# Nanobody replacements against a Comamonadaceae toxin

The target is a toxin from Comamonadaceae: MAVAPGIKPRGLMPAADETDLTCAYNAHVKAPKLFNWSPEKNQLLLRERGISFERIVFEIASGNELAVLEHPNQDSYPGQKISMVQVDEYVYAVPFIETETELFLKTIIPSRKATRQYRR

The starting nanobody, numbered sequentially like the target: QVKLQESGGGLVQPGGSLRLSCASSVPISIFNPMGWYRQAPGKQRELVAGILRNGATIYADSVKGRFTISRDDAKNTVFLQMNSLTTEDTAVYYCNANYVSDDERLRYWGQGTQVTVSS

Backbone model:
Amino acid sequence: MAVAPGIKPRGLMPAADETDLTCAYNAHVKAPKLFNWSPEKNQLLLRERGISFERIVFEIASGNELAVLEHPNQDSYPGQKISMVQVDEYVYAVPFIETETELFLKTIIPSRKATRQYRR
Amino acid sequence: QVKLQESGGGLVQPGGSLRLSCASSVPISIFNPMGWYRQAPGKQRELVAGILRNGATIYADSVKGRFTISRDDAKNTVFLQMNSLTTEDTAVYYCNANYVSDDERLRYWGQGTQVTVSS
């Protein structure tokens, strides 16, 4: 097993054609999903808050995704989830929409409450 | 079985350059992100550089302007060009690849390649 920061395992997703290399490789996991976002929102976040979606993605890969929660307002934001991501000494709430092929990051919200509750 | 093999480490004088390669046994197009981490003795492993499937990059502050990460999907390889090396860059460098689905986050690591910067 590769040494990796702990993120809870989840379910299995069907692979494509079993005879191609990608299909055989993915037989036991769901199809890979790509992170995506609005480039315009990303520039705004970088300019106004000094943080980018690229930084968030690399912190998730580094094992600093501390929790994933359902959005508390499912009536207004059905299917939306929130990733709690530690960056340095602070925790950010990162709402996202999940489709079959991508995780679309909506924004990056600094949170004193989340920092107190989740920070490692 | 996913395997990542680093190469290109070694001994170099301060101010010198090295180019690290990370070859993948499977197409790197399935990973997002890929990156380089390093660990010096007595320190925690830290991100050095990362690259997304779409080509976007991030760098640790200590290496910005000196290191360049890149990818070649046709060769299934990710590279780290390291210029203007200092003794503070001495570490084992690890390749990292990430596979993300809605329920799973799978991470793969290479065995590491030693970079030593010494007069």
């Amino acid at each position: 097993m590769a040494v990796a920061p702990g993120i809870k395992p989840r379910g299995l997703m069907p692979a494509a054609d079993e005879t191609d290399l990608t299909c055989a490789y993915n037989a036991h996991v769901k199809a890979p999903k790509l992170f995506n976002w609005s480039p315009e929102k990303n520039q705004l976040l970088l300019r106004e808050r000094g943080i980018s979606f690229e930084r968030i993605v690399f912190e998730i890969a580094s094992g600093n995704e501390l929790a994933v929660l359902e959005h508390p307002n499912q009536d207004s934001y059905p299917g939306q989830k929130i990733s709690m991501v530690q960056v340095d000494e602070y925790v950010y709430a990162v709402p996202f929409i999940e489709t079959e092929t991508e995780l679309f990051l909506k924004t990056i919200i600094p949170s004193r409450k989340a920092t107190r509750q989740y920070r490692r | 079985q996913v395997k990542l093999q680093e190469s290109g480490g070694g001994l170099v004088q301060p101010g010198g350059s090295l180019r690290l390669s990370c070859a993948s046994s499977v197409p790197i197009s399935i990973f997002n992100p890929m990156g380089w981490y390093r660990q010096a003795p007595g320190k925690q492993r830290e991100l050095v550089a990362g690259i997304l499937r779409n080509g976007a990059t991030i760098y640790a502050d200590s290496v910005k302007g000196r290191f360049t990460i890149s990818r070649d999907d046709a060769k299934n390889t990710v590279f780290l060009q390291m210029n203007s090396l200092t003794t503070e860059d001495t570490a084992v460098y690890y390749c990292n690849a990430n596979y993300v689905s809605d329920d799973e986050r799978l991470r793969y690591w290479g065995q590491g390649t030693q970079v030593t910067v010494s007069s």

All structures here are computer predictions, and each outcome is calculated from the modelled interface rather than measured.

## The binder's CDR2 and CDR3

Tyr99Asp + Arg107Ala, both in CDR3, is predicted to be harmless but brings no gain. The mutant loses an aromatic ring and becomes more negative. Neither it nor the starting design docks reliably, so there are no contacts to compare, and the start remains the reference.

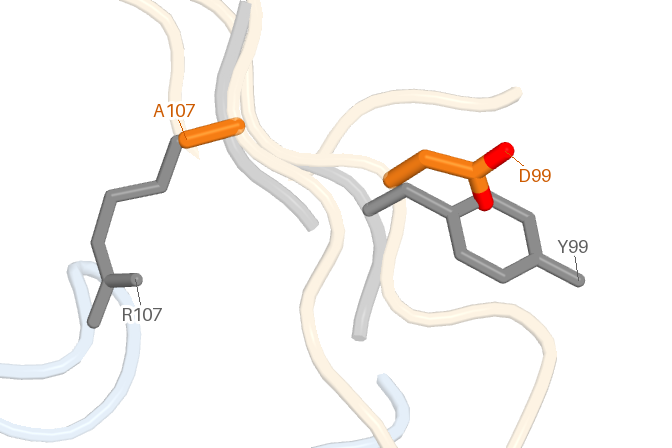
Tyr99Asp + Arg107Ala, with no target residue near enough to draw; close-ups show old side chains in gray, new ones in orange and target residues in blue. Dashes in these pictures mark polar contacts in a single prediction; the description keeps to bonds found in a majority of the models.

Arg53Phe + Asp102Asn + Arg107Trp is disfavored by the calculation. It trades arginines in CDR2 and CDR3 for aromatics and neutralizes a CDR3 acid. The extra hydrophobic surface yields no dependable pose, and the contacts cannot explain the decline.

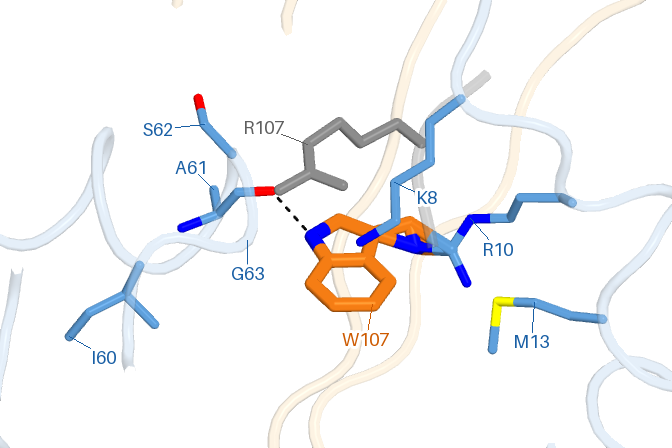
Arg107Trp with target Lys8, Arg10, Met13 and Ile60 through Gly63.

With Asp102Ala alone, the modelled interaction stays about the same. Trimming this CDR3 carboxylate to a methyl group leaves the binder's placement as uncertain as before.

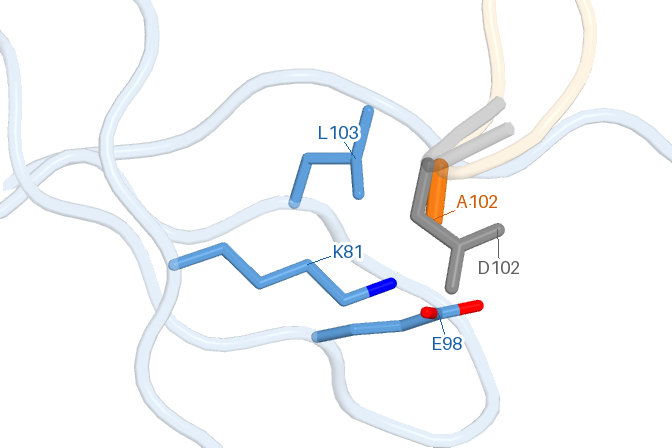
Asp102Ala near target Lys81, Glu98 and Leu103, with the old binder overlaid on the new pose.

Next door, Asp103Ser is predicted to be neutral. The small hydroxyl side chain finds no consistent partner on the target, and removing this charge is not enough to displace the reference.

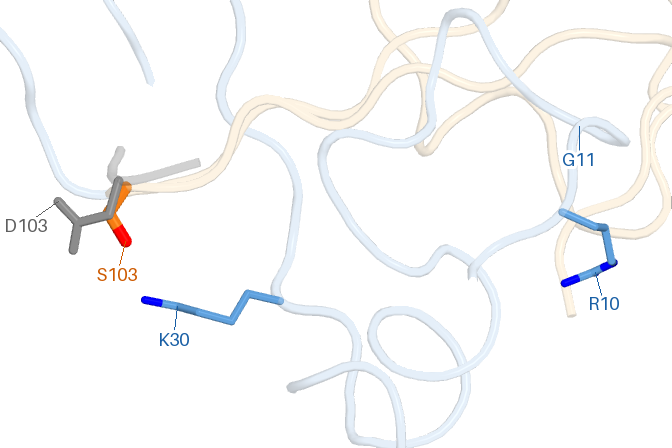
Asp103Ser with target Arg10, Gly11 and Lys30.

Gly50Met + Ser101Asp + Asp102Leu makes the modelled interaction weaker. It adds bulk at the base of CDR2, moves an acid one step along CDR3 and puts a leucine in its place. Docking is still unresolved, so no single replacement can be blamed.

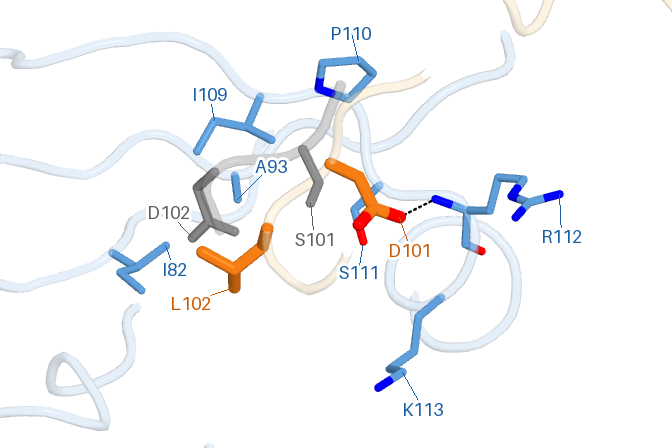
Ser101Asp and Asp102Leu near target Ile82, Ala93 and Ile109 through Lys113, with the old binder overlaid on the new pose.

Leu52Glu + Asp103Asn is strongly favored by the calculation and becomes the reference. The binder now settles into a defined pose. Its CDR2 Glu52 only grazes target Phe35, while Asn103 in CDR3 hydrogen-bonds to Lys81 on a target strand. An amide can both donate and accept hydrogen bonds and reaches farther than serine, which may suit this spot. Asn103 has the more convincing contact, but the two replacements arrive together and share the credit.

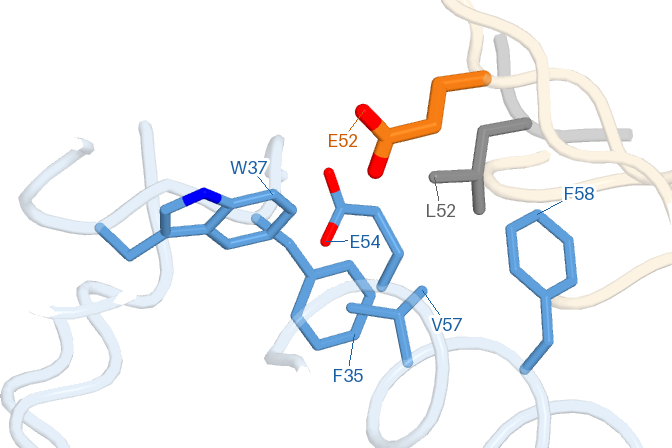
Leu52Glu with target Phe35, Trp37, Glu54, Val57 and Phe58.

## CDR3 along the target's lysine loop and helix end

Asp102Ser + Leu106Pro + Arg107Asn is predicted to be very harmful. In the reference, binder Asp102 forms salt bridges with target Lys30 and Lys33 and a backbone-mediated hydrogen bond to target Glu98, despite their like charges. Binder Arg107 lies against target Ser62 and Gly63 at the end of a helix, while Leu106 has no regular partner. The mutant gives up the salt bridges, shortens residue 107 and constrains the backbone all at once, and it no longer docks reliably.

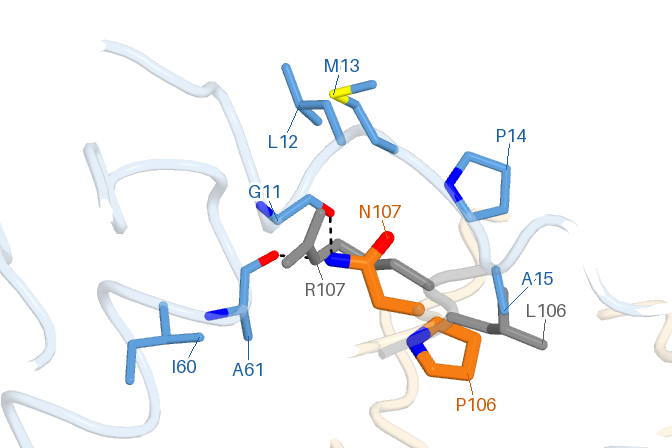
Leu106Pro and Arg107Asn with target Gly11 through Ala15, Ile60 and Ala61.

The modelled interaction gets much weaker with Asn98Ser + Arg105Leu. Binder Asn98 rests on target Ala61 and hydrogen-bonds to its backbone, and binder Arg105 lies along target Glu65 in a salt bridge. Serine may be too short for the first job, and leucine has no charge for the second. Either could account for the pose becoming uncertain.

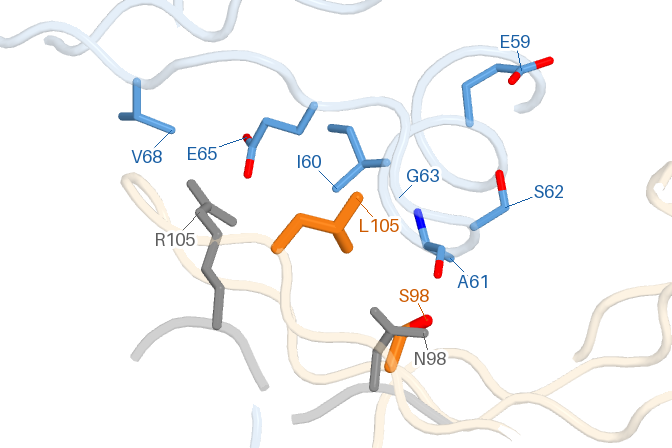
Asn98Ser and Arg105Leu overlaid on the reference pose, near target Glu59 through Gly63, Glu65 and Val68.

Leu106Pro on its own is heavily disfavored by the calculation. Since the leucine makes no lasting target contact, the loss of a clear pose probably originates within the binder. Proline removes a backbone NH and restricts rotation, which could misplace the arginines on either side.

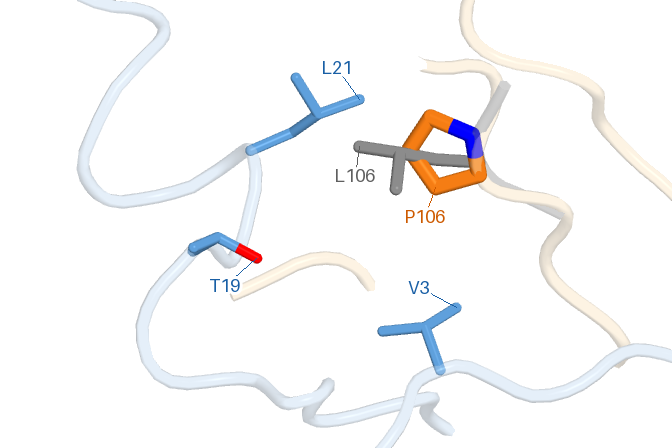
Leu106Pro overlaid on the reference pose, near target Val3, Thr19 and Leu21.

Asp102Glu makes the modelled interaction far weaker. The charge is unchanged, yet the arrangement with target Lys30 and Lys33 gives way to uncertain docking. One extra methylene may carry the carboxylate past the lysines or too near target Glu98, or it may alter the CDR3 turn. Matching charge is not sufficient here.

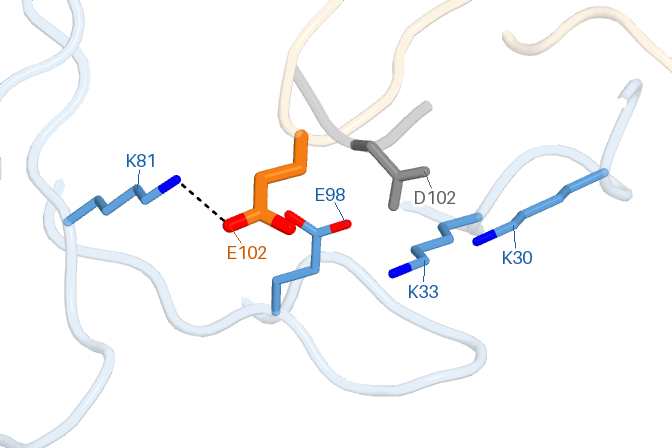
Asp102Glu with target Lys30, Lys33, Lys81 and Glu98.

Arg107Lys + Tyr108Phe is predicted to do a great deal of harm. The reference has binder Arg107 against target Ser62 and Gly63, and binder Tyr108 against target Met13. Lysine keeps the charge but lacks the flat guanidinium, and phenylalanine keeps the ring but lacks the hydroxyl. The mutant has no trustworthy pose, and the old contacts do not reveal which loss matters.

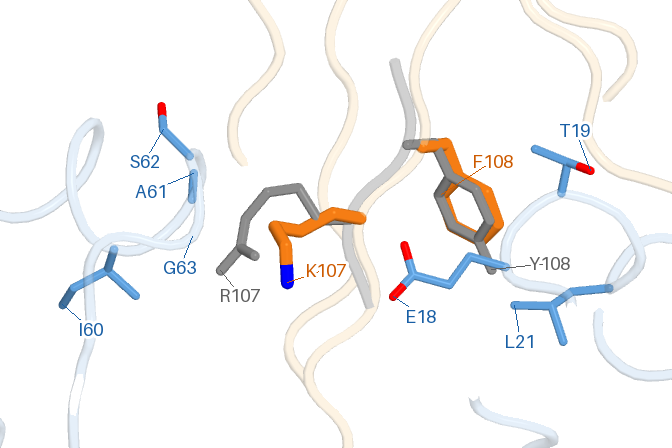
Arg107Lys and Tyr108Phe with target Glu18, Thr19, Leu21 and Ile60 through Gly63.

## The CDR1 edge and the charged contacts of CDR3

The calculation strongly disfavors Val26Glu. This CDR1 valine has no consistent contact with the target, so the contacts do not explain why docking becomes unreliable. A new charge might disturb the loop's shape, but that is only a guess.

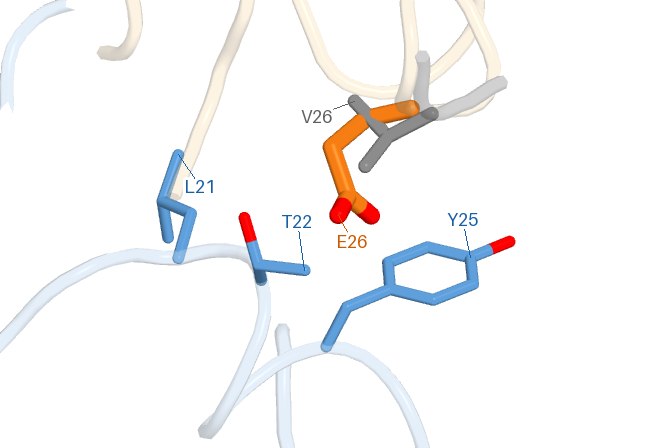
Val26Glu overlaid on the reference pose, near target Leu21, Thr22 and Tyr25.

With Arg105Tyr, the modelled interaction weakens sharply. Tyrosine is large enough to cover some of the same surface, but it cannot form the salt bridge with target Glu65, and no clear pose emerges. This suggests that the arginine contributes more than bulk.

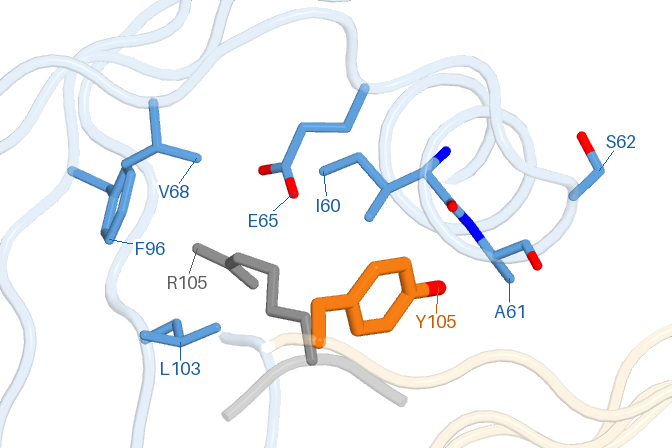
Arg105Tyr overlaid on the reference pose, near target Ile60 through Ser62, Glu65, Val68, Phe96 and Leu103.

Gly50Ser + Arg107Trp is predicted to be highly harmful. Binder Gly50 just brushes target Phe58, so there may be little room for a side chain, and a rigid indole may fit poorly where Arg107 meets target Ser62 and Gly63. The binder loses its defined placement, though the two effects cannot be separated.

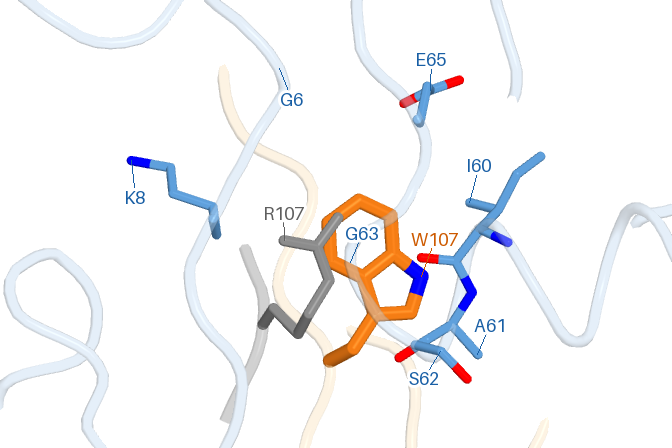
Arg107Trp with target Gly6, Lys8, Ile60 through Gly63 and Glu65.

Arg105Asn is disfavored by the calculation. The binder adopts a different pose, in which Asn105 hydrogen-bonds to the backbone of target Gly63 and the salt bridge with target Glu65 is gone. Neither an aromatic nor a small amide matches arginine, so a long, positive side chain appears to suit this position.

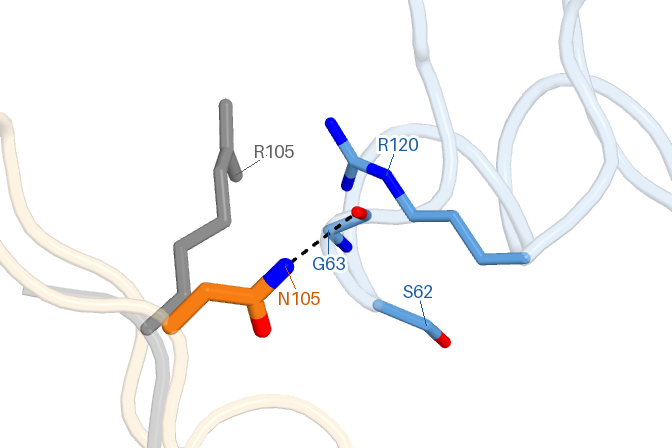
Arg105Asn near target Ser62, Gly63 and Arg120, with the old binder overlaid on the new pose.

Asp102Ser by itself leaves the modelled interaction much weaker. Serine cannot supply the salt bridges to target Lys30 and Lys33, and the pose becomes doubtful. Taken with the glutamate mutant, this implies that the current reference depends on both the charge and the length of aspartate.

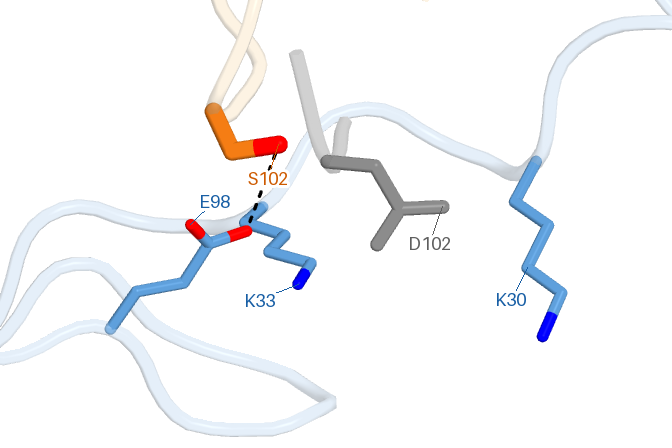
Asp102Ser with target Lys30, Lys33 and Glu98.

## The hydrophobic face of the target helix

Phe31Met + Pro33Phe, both in CDR1, is predicted to be harmful. Binder residue 31 only skims target Pro32, before and after. Binder Pro33 sits against target Phe58 and Ala61, and Phe33 keeps those partners while also reaching Val57. The wider contact does not explain the decline. Losing the ring at 31 or the proline's rigidity may have a cost within the loop.

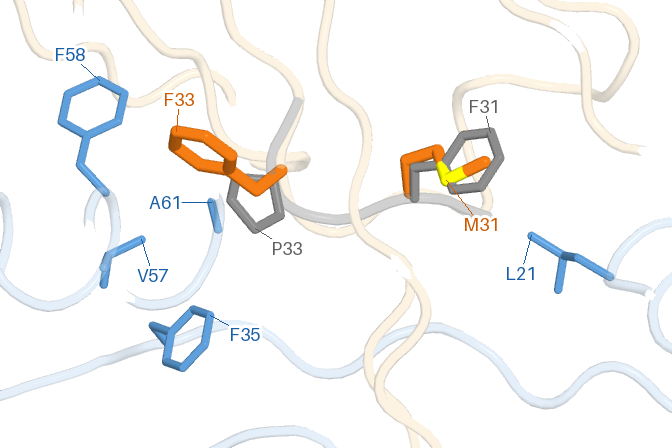
Phe31Met and Pro33Phe with target Leu21, Phe35, Val57, Phe58 and Ala61.

Asn98Phe makes the modelled interaction much stronger, and this mutant becomes the reference. The asparagine's hydrogen bond to the backbone of target Ala61 is exchanged for a ring nestled against target Phe35, Ile60 and Ala61. These form a nonpolar patch between a strand and the helix, and burying it plausibly repays the lost bond.

The pose shifts as well. Binder Pro33 gains contact with target Val57, binder Val100 meets target Leu103, and binder Arg107 forms a salt bridge with target Glu65. Hydrogen bonds from binder Asn32 to the target Lys33 backbone and from binder Asn103 to target Lys81 are lost.

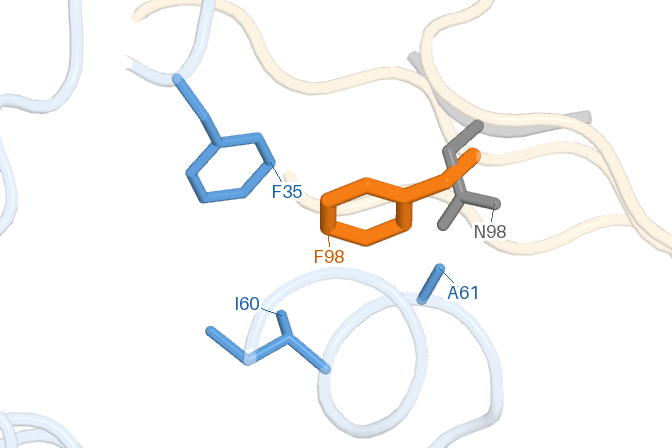
Asn98Phe with target Phe35, Ile60 and Ala61.

Pro33Phe + Glu52Leu + Asp102Ser is favored by the calculation and is carried forward. Binder Phe33 lies on target Phe58 and Ala61, giving up the proline's contact with Val57. Where binder Glu52 only grazed target Trp37, Glu54 and Phe58, the restored leucine sits against Glu54 and Val57. That removes an acid from beside an acid and offers the helix a nonpolar partner. Binder Ser102 loses the salt bridges and makes only glancing contact with target Lys30, Lys33 and Glu98.

The pose moves again. Binder Asn32 now hydrogen-bonds to the backbone of target Lys33 and Phe35 and contacts Leu34. Binder Tyr37 loses its contact with target Ser62 and its hydrogen bond to the Phe58 backbone, and binder Asn96 loses its bond to the target Ala61 backbone.

No replacement here can be credited individually. Asp102Ser was predicted to be very harmful earlier, and Pro33Phe belonged to a disfavored pair. Perhaps the anchoring by Phe98 makes the salt bridges less necessary, so a replacement's value depends on its background.

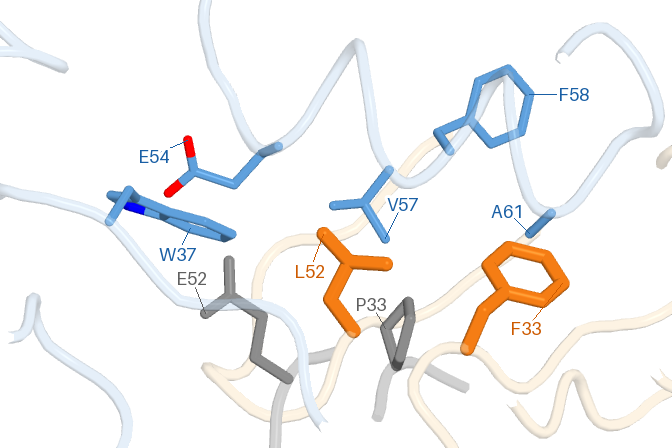
Pro33Phe and Glu52Leu with target Trp37, Glu54, Val57, Phe58 and Ala61.

## What the target wants from a binder

The best design overall carries Pro33Phe + Asn98Phe + Asp102Ser + Asp103Asn, with position 52 back to leucine. The calculation favors it far above the start and places it on the target with confidence.

Its sequence: QVKLQESGGGLVQPGGSLRLSCASSVPISIFNFMGWYRQAPGKQRELVAGILRNGATIYADSVKGRFTISRDDAKNTVFLQMNSLTTEDTAVYYCNAFYVSSNERLRYWGQGTQVTVSS

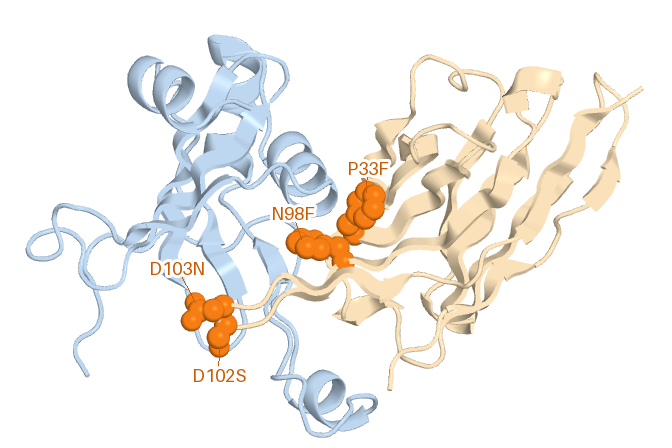
The final complex, with the target in pale blue, the binder in pale orange and side chains that differ from the start as orange spheres.

The predictions favor nonpolar coverage of the target helix from Glu54 to Ala61. The best-supported choice is an aromatic at binder position 98, against target Ile60 and Ala61. Binder Phe33, Leu52 and Ile58 extend the coverage over target Val57 and Phe58, while binder Asn54 hydrogen-bonds to target Glu54.

Along the neighboring target loop and strand, the model pairs backbone hydrogen bonds with hydrophobic contact. Binder Asn32 bonds to the backbone of target Lys33 and Phe35. Binder Val100 pairs backbone to backbone with target Lys33 and rests against Phe35 and Leu103, and binder Tyr99 covers target Val29 and Pro32. These roles come from the structure rather than from individual replacements.

At the polar rim, the predictions favor binder Arg105 for the salt bridge with target Glu65. The best design also keeps binder Arg107, which bonds to the backbone of target Ile60 and Ala61, and binder Asn103, whose hydrogen bond to target Lys81 is present again.

The calculations argue against an uncharged residue at binder position 105, proline at 106, and glutamate at 26 or 102, all tested before Phe98 was introduced. They favor keeping Asp102 in that earlier pose, whereas serine is accommodated once Phe98, Phe33 and Leu52 line the helix.